# Pairing with a charged strand: variants of a minibinder for a DUF6950 protein

An exposed beta strand offers a binder backbone hydrogen bonds, but the side chains around it must be accommodated too. On this target, a DUF6950 domain-containing protein from Methylocystaceae, those include greasy leucines and valines interspersed with glutamates and flanked by arginines. A binder has to cover the nonpolar surface without stranding those charges away from water.

Nothing here is measured: all structures and outcomes are computed predictions.

Target sequence: MPMPITEERLDEYLDEVSEDVRFWQDSHCLLFLARWVAVVRPDFALEPLLGRVSGPVSAYRFLQREGGVDAYVSSEAARAGLALTTAAAARLGAIGLVRVPRAKGGDLTFGCIRTASRWSIRTREGLVELDASRIRVQPHLVWDV

Starting 67-residue minibinder: GSVIVRLKLRYEIDGEEVLVIVDVPIPTDGKTPEEIDQGIIDILSAFPAIDAAIRPLVRSYVRRKRQ

Modelled complex:
Amino acid sequence: MPMPITEERLDEYLDEVSEDVRFWQDSHCLLFLARWVAVVRPDFALEPLLGRVSGPVSAYRFLQREGGVDAYVSSEAARAGLALTTAAAARLGAIGLVRVPRAKGGDLTFGCIRTASRWSIRTREGLVELDASRIRVQPHLVWDV
Amino acid sequence: GSVIVRLKLRYEIDGEEVLVIVDVPIPTDGKTPEEIDQGIIDILSAFPAIDAAIRPLVRSYVRRKRQ
């Protein structure tokens, strides 16, 4: 049974995780999103993921074996019963994946969580908040939690 | 109007936590959606340089405050 999602609870989560995950960029997408799901859904089993990834290299290898981050997160979201939705329809606390092109080549995929009016995107340096209603840069995969 | 890109940086200096919030406006008048997207991407690409510029200012602030 999910716990109620409030702006205060989400803000506390976002502040807390910014310190502990900054060196785990590839596993950060997994842990950033998974830890939030575990806050909202106490029956969500976080421990299997923690046992599979111990650093950026092990997270990269793990995700490659799983078919990439999009495929893995989609499979785990479906197994946890999270409702697939869109960026436009996302409710407070929805999780997502967003691709950001880099100037030095290649796209990076970041985990993001919907706040009241923004998407909060976790990067190595900190959080980036973008107004969800005024921009075209949108997460390509989104689930309500 | 403008689209705001909000950057949140958390620093810990000498046991003190400092939260810095930087709101970077992207003016939208006369711009295509693609130009606005590029502005957002440019800010995200600059985030490491922004972090490097702010960190010594926060450090100086914290250390002066202790005197």

The binder's first strand pairs with the target through backbone hydrogen bonds from Arg6 to target Glu129 and from Lys8 to target Leu127. Its helix covers the neighboring surface. Each variant is made from the working design, meaning the best so far, and compared with it.

## Phe6, Arg17 and Gln37

Phenylalanine in place of Arg6, arginine in place of Glu17 and glutamine in place of Asp37 are together predicted to reduce binding sharply. Arg6 lies near target Arg118 and Glu17 near target Glu19, so like-charge repulsion should ease. But Asp37 rests against target Arg136 and Val137, and the variant has no reliable placement that would show which replacement hurts.

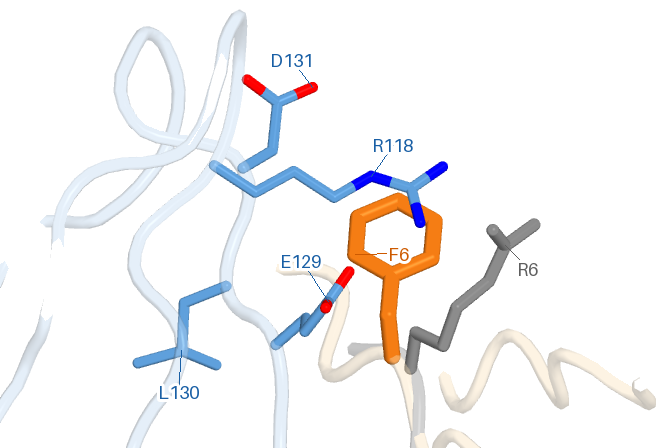
Phenylalanine (orange) in place of binder Arg6 (gray), with target Arg118, Glu129, Leu130 and Asp131 in blue. Here and below, any dashes link polar atoms that lie close in one sampled model; a bond that most other predictions lack is treated as absent in the text.

## Lys3, Gly6 and Leu40

There is reason to expect much weaker binding with lysine in place of Val3, glycine in place of Arg6 and leucine in place of Ile40. Val3 and Ile40 originally both touch target Ile135, while the new contacts are uncertain. Glycine may loosen the pairing strand and lysine may repel target Arg134, though neither effect is isolated.

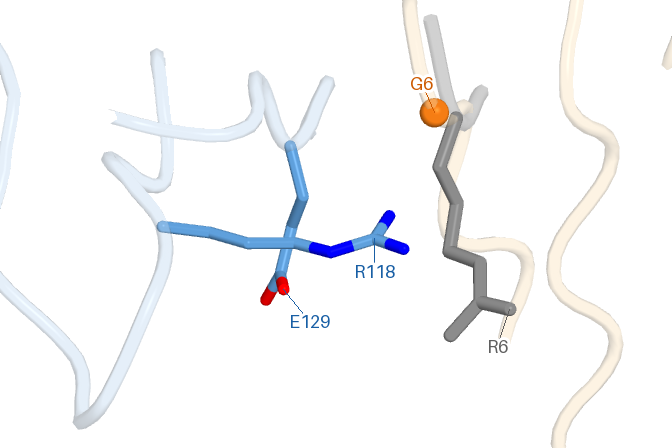
Glycine in place of binder Arg6, with target Arg118 and Glu129.

## Met8

Methionine in place of Lys8 is expected to leave affinity intact. The salt bridge to target Glu129 disappears, but methionine lies against that residue and target Leu127, and the backbone hydrogen bond survives. Nonpolar contact may compensate for the lost charge pair. Lys8 stays.

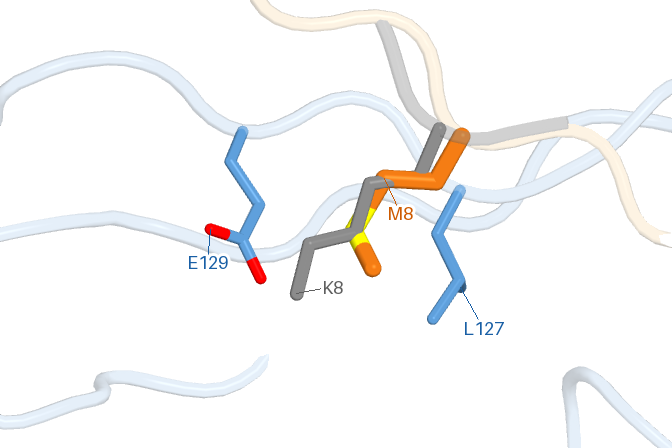
Methionine in place of binder Lys8, with target Leu127 and Glu129.

## Arg47

The predicted effect of arginine in place of Phe47 is to reduce binding. The ring covers target Glu125, Gly126 and Val128, and with arginine the binder no longer docks convincingly. Despite the nearby glutamate, a long charged side chain may be poorly suited to this partly nonpolar spot.

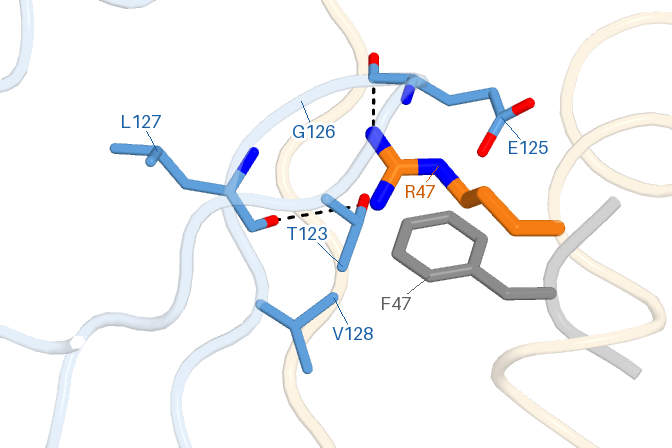
Arginine in place of binder Phe47, with target Glu125, Gly126 and Val128.

## Phe51

Phenylalanine in place of Asp51 is expected to make binding neither stronger nor weaker. Both side chains touch target Glu125, and binder Ser2 gains a backbone hydrogen bond to target Arg134. That an acid and an aromatic ring fare alike suggests a permissive position. Asp51 stays.

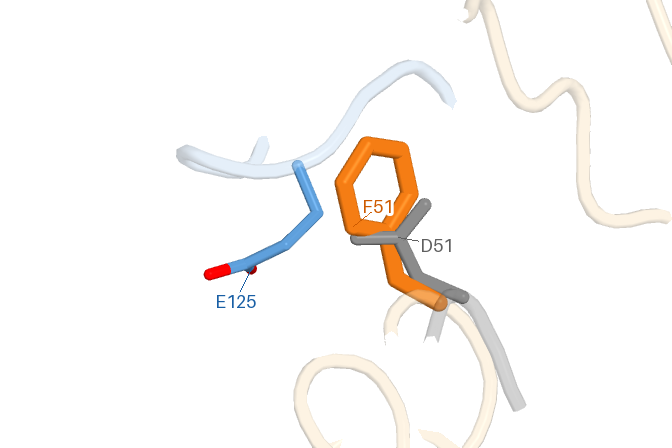
Phenylalanine in place of binder Asp51, with target Glu125.

## Leu5, Lys6 and Lys33

Leucine in place of Val5, lysine in place of Arg6 and lysine in place of Pro33 are expected to lower affinity. The original residues meet target Leu130, Glu129 and Arg136, respectively. Lys33 could put a positive charge beside that arginine, but the modelled complex is too uncertain to assign blame.

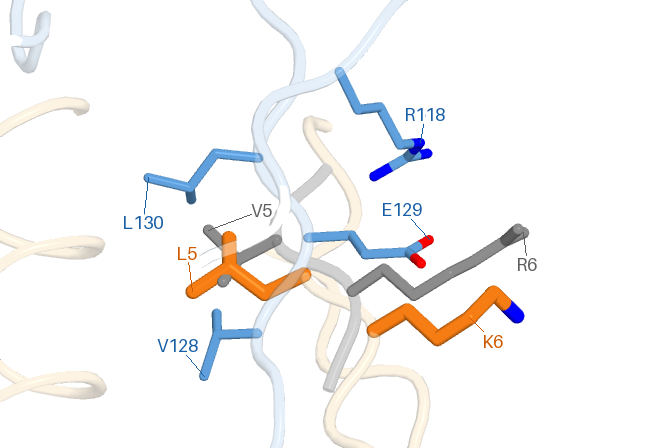
Lysine in place of binder Arg6 and leucine in place of Val5, with target Arg118, Val128, Glu129 and Leu130.

## Trp7

What tryptophan in place of Leu7 does to predicted binding is reduce it. Leucine sits against target Val128, between the binder residues that hydrogen-bond to the target strand. No dependable arrangement emerges with tryptophan, whose large ring may crowd the pairing.

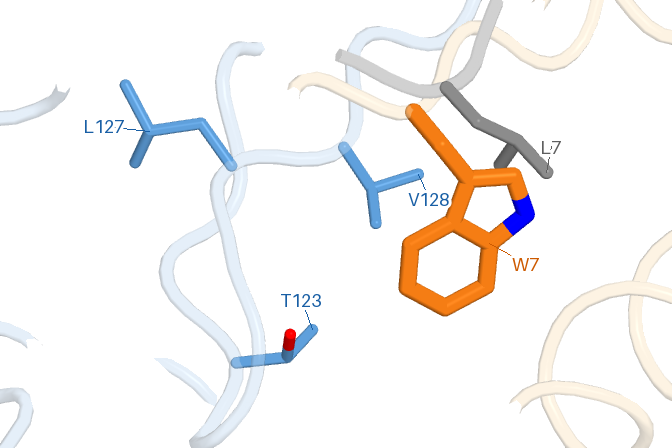
Tryptophan in place of binder Leu7, with target Thr123, Leu127 and Val128.

## Val4, Trp41 and Trp47

There is reason to expect weaker binding from valine in place of Ile4 with tryptophan in place of both Ile41 and Phe47. Ile4 only grazes the target, whereas Ile41 meets target Pro101 and Phe47 reaches target Val128. The tryptophans might overfill the helix's contact face, but the variant's placement is unresolved.

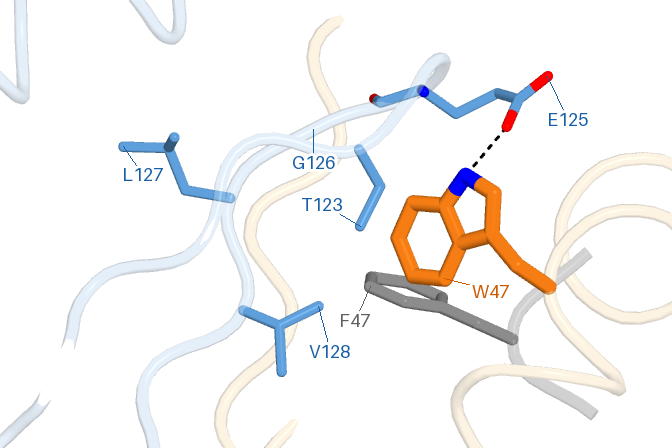
Tryptophan in place of binder Phe47, with target Glu125, Gly126 and Val128.

## Tyr6, Phe8 and Gln37

Tyrosine in place of Arg6, phenylalanine in place of Lys8 and glutamine in place of Asp37 are expected to lower affinity greatly. This alters both strand-pairing residues and the helix contact with target Arg136, leaving no trustworthy complex. Losing the Lys8 salt bridge is unlikely to be the whole explanation, since methionine is tolerated there.

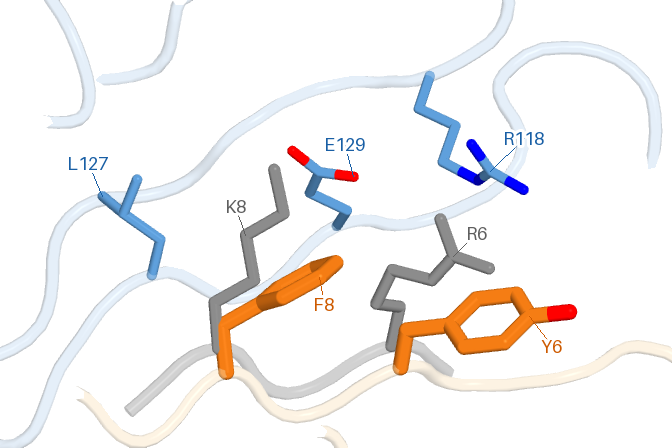
Tyrosine in place of binder Arg6 and phenylalanine in place of Lys8, laid onto the working design's pose, with target Arg118, Leu127 and Glu129.

## Lys47

Lysine in place of Phe47 reduces modelled binding. The ring's contacts with target Glu125, Gly126 and Val128 give way to an uncertain arrangement. As with arginine, the likely lesson is that a nearby acid does not guarantee a good home for a positive charge.

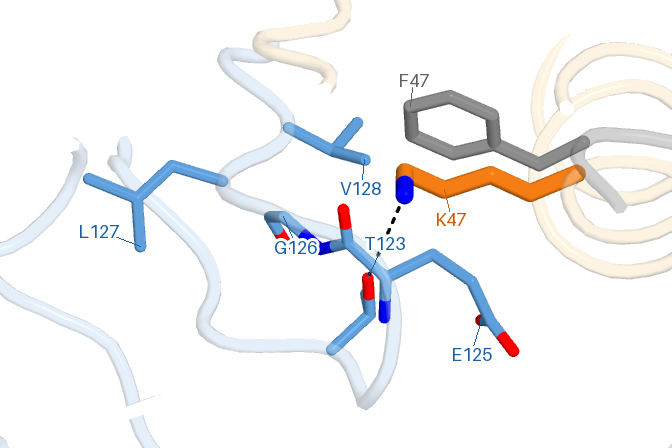
Lysine in place of binder Phe47, with target Glu125, Gly126 and Val128.

## Pro7

Proline in place of Leu7 can be expected to make binding weaker. It removes the leucine that meets target Val128, and the binder cannot be placed with confidence. Proline restricts the backbone and lacks an amide hydrogen, so it probably distorts the middle of the paired segment.

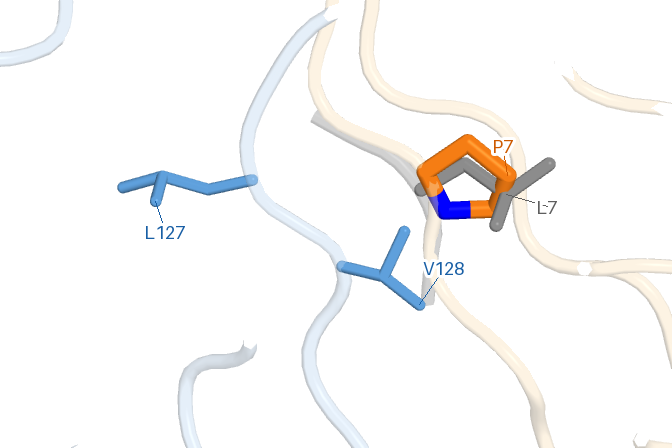
Proline in place of binder Leu7, with target Leu127 and Val128.

## Lys17 and Asn45

Lysine in place of Glu17 and asparagine in place of Ser45 are expected to raise affinity greatly. On the helix, serine has no steady target contact, whereas asparagine hydrogen-bonds to the backbone of target Pro101 and Ala103 and leans on Arg102. On the second strand, Lys17 only brushes target Glu19 but removes a pairing of like charges. Either replacement could drive the gain, and both enter the working design.

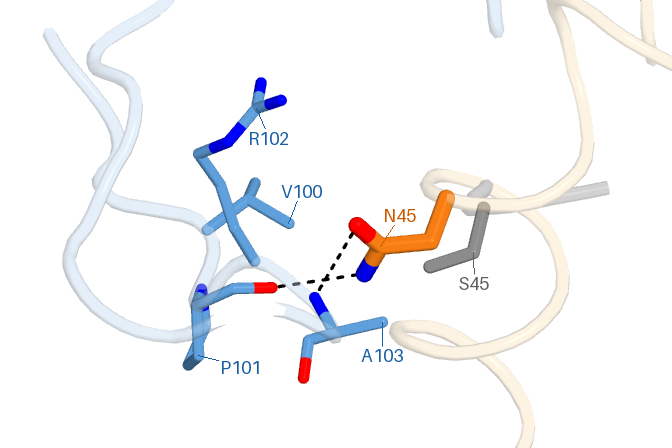
Asparagine in place of binder Ser45, with target Val100, Pro101, Arg102 and Ala103.

## Leu37

What leucine in place of Asp37 does to computed binding is reduce it severely. In the working design, aspartate hydrogen-bonds to the backbone of target Arg136 and touches Val137. Leucine cannot make that bond, which plausibly explains why this variant finds no convincing fit.

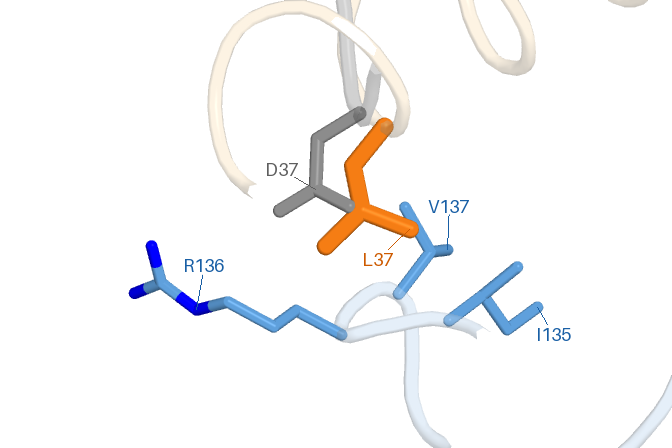
Leucine in place of binder Asp37, laid onto the working design's pose, with target Ile135, Arg136 and Val137.

## Pro10, Val47 and Glu60

There is reason to expect stronger binding with proline in place of Arg10, valine in place of Phe47 and glutamate in place of Ser60. Position 10 trades a salt bridge with target Asp15 for nonpolar contact with target Val21, which binder Glu12 now reaches too. Val47 keeps only the contact with target Glu125, and position 60 has no steady partner before or after.

Proline may suit this spot because it lies beyond the paired segment, though no replacement can be credited alone. All three carry forward.

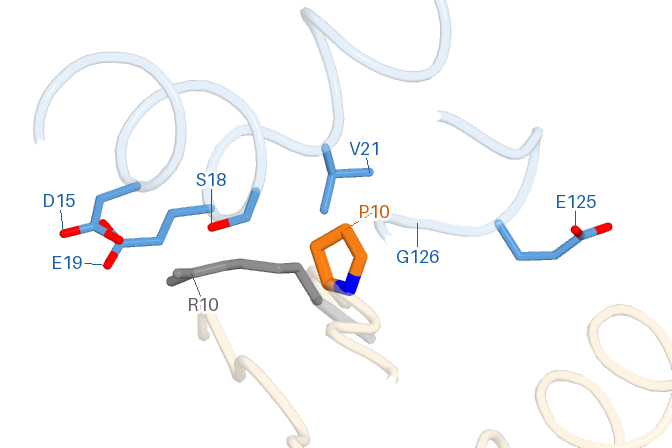
Proline in place of binder Arg10, with target Asp15, Ser18, Glu19 and Val21.

## Tyr6, Lys9 and Asp34

Tyrosine in place of Arg6, lysine in place of Leu9 and aspartate in place of Glu34 are expected to lower affinity steeply. Yet Tyr6 keeps the strand pairing and hydrogen-bonds to target Arg118, Lys9 adds a hydrogen bond to the backbone of target Glu125, and Asp34 preserves a salt bridge with target Arg136. The contacts do not explain the loss.

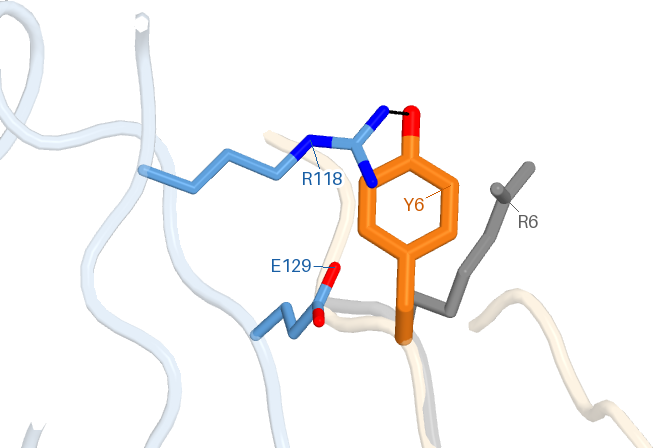
Tyrosine in place of binder Arg6, with target Arg118 and Glu129.

## Arg8

Arginine in place of Lys8 does essentially nothing to predicted binding. It retains the backbone bond to target Leu127 and the salt bridge to Glu129, and adds a bridge to target Asp15. Surface charge pairs compete with water, which may be why this brings so little. Lys8 stays.

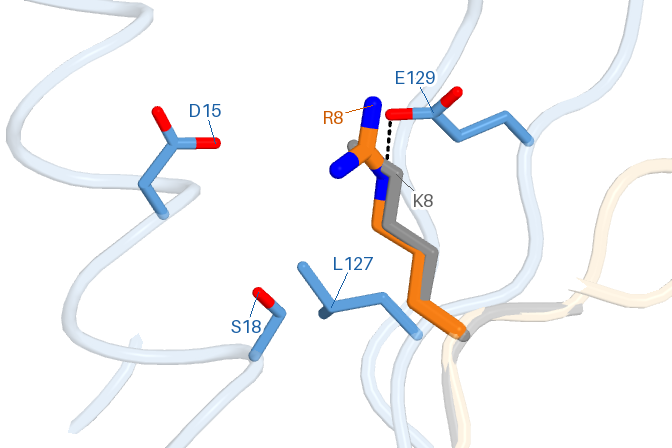
Arginine in place of binder Lys8, with target Asp15, Ser18, Leu127 and Glu129.

## Ile5

Binding is expected to be neither stronger nor weaker with isoleucine in place of Val5. Both rest on target Leu130, with some contacts shifting elsewhere. Both are also beta-branched and suit a strand, so they probably do the same job. Val5 stays.

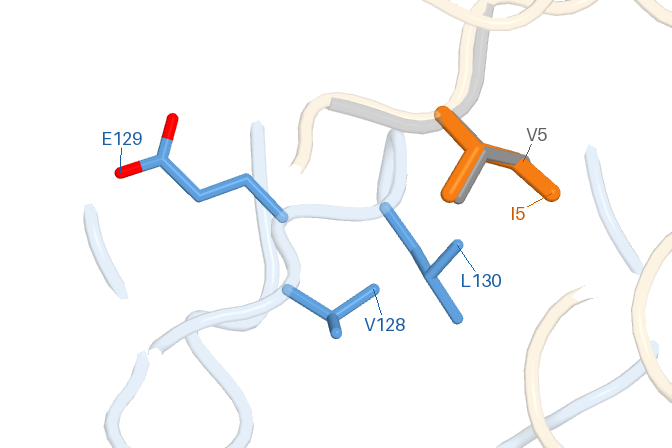
Isoleucine in place of binder Val5, with target Val128, Glu129 and Leu130.

## Arg7 and Glu37

Arginine in place of Leu7 and glutamate in place of Asp37 are expected to lower affinity greatly. Leu7 makes only glancing contact in the working design, while arginine sets a charged side chain against nonpolar target Val128. Glu37 still touches target Arg136 and Val137 but loses the hydrogen bond to the backbone, perhaps because it is too long. Either replacement could be responsible.

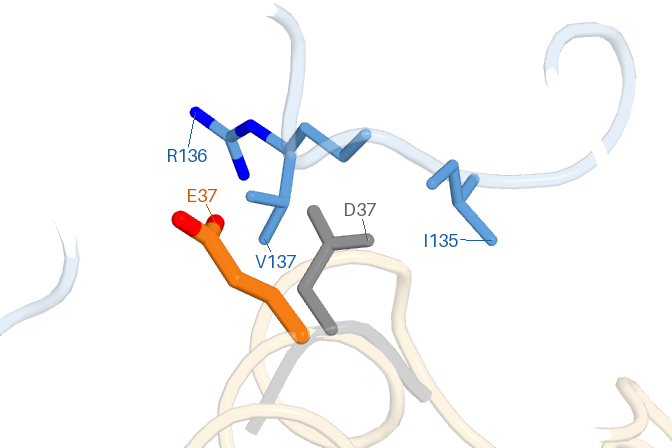
Glutamate in place of binder Asp37, with target Ile135, Arg136 and Val137.

## Ala40

What alanine in place of Ile40 does to predicted binding is improve it. Alanine still touches target Leu130 and Ile135. Meanwhile, binder Val3 regains target Ile135, Leu7 regains target Val128, and Asp37 forms a salt bridge with target Arg136. The smaller side chain may let its neighbors settle more closely, and it joins the working design.

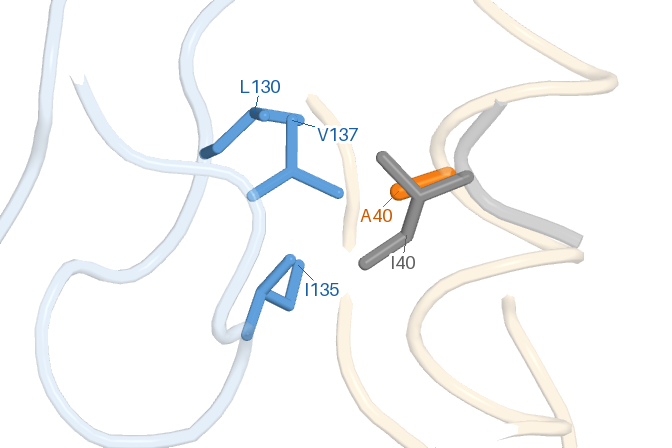
Alanine in place of binder Ile40, with target Leu130, Ile135 and Val137.

## The resulting design

The Ala40 variant is the best overall, with predicted binding far better than that of the start. It also carries Pro10, Lys17, Asn45, Val47 and Glu60.

Final sequence: GSVIVRLKLPYEIDGEKVLVIVDVPIPTDGKTPEEIDQGAIDILNAVPAIDAAIRPLVREYVRRKRQ

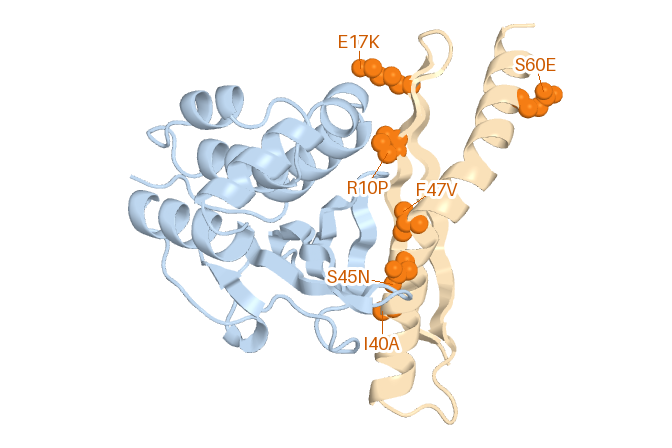
The final complex, with the target in pale blue, the binder in pale orange and side chains that differ from the start as orange spheres.

## What this target wants from a binder

The predictions favor a strand whose positions 6 and 8 pair with the backbone of target Glu129 and Leu127. Position 8 accepts lysine, arginine or methionine. Arg6 is the cautious choice, since every variant replacing it fares worse, although it is never changed alone. Moderately sized nonpolar residues support the pairing: valine at 3, valine or isoleucine at 5, and leucine at 7.

On the binder's helix, the predictions favor aspartate at 37 to bond with the backbone of target Arg136, and a small alanine at 40. Ile41 and Leu44 cover nonpolar surface, and Glu34 pairs with the same arginine. Asparagine at 45 with lysine at 17 is favored as a pair, while proline at 10 and valine at 47 have support only as part of their group.

The replacements to avoid, on these predictions, are tryptophan or proline at binder position 7, lysine or arginine at 47, and leucine at 37. Even glutamine and glutamate at 37 appear only in combinations predicted to bind far more weakly.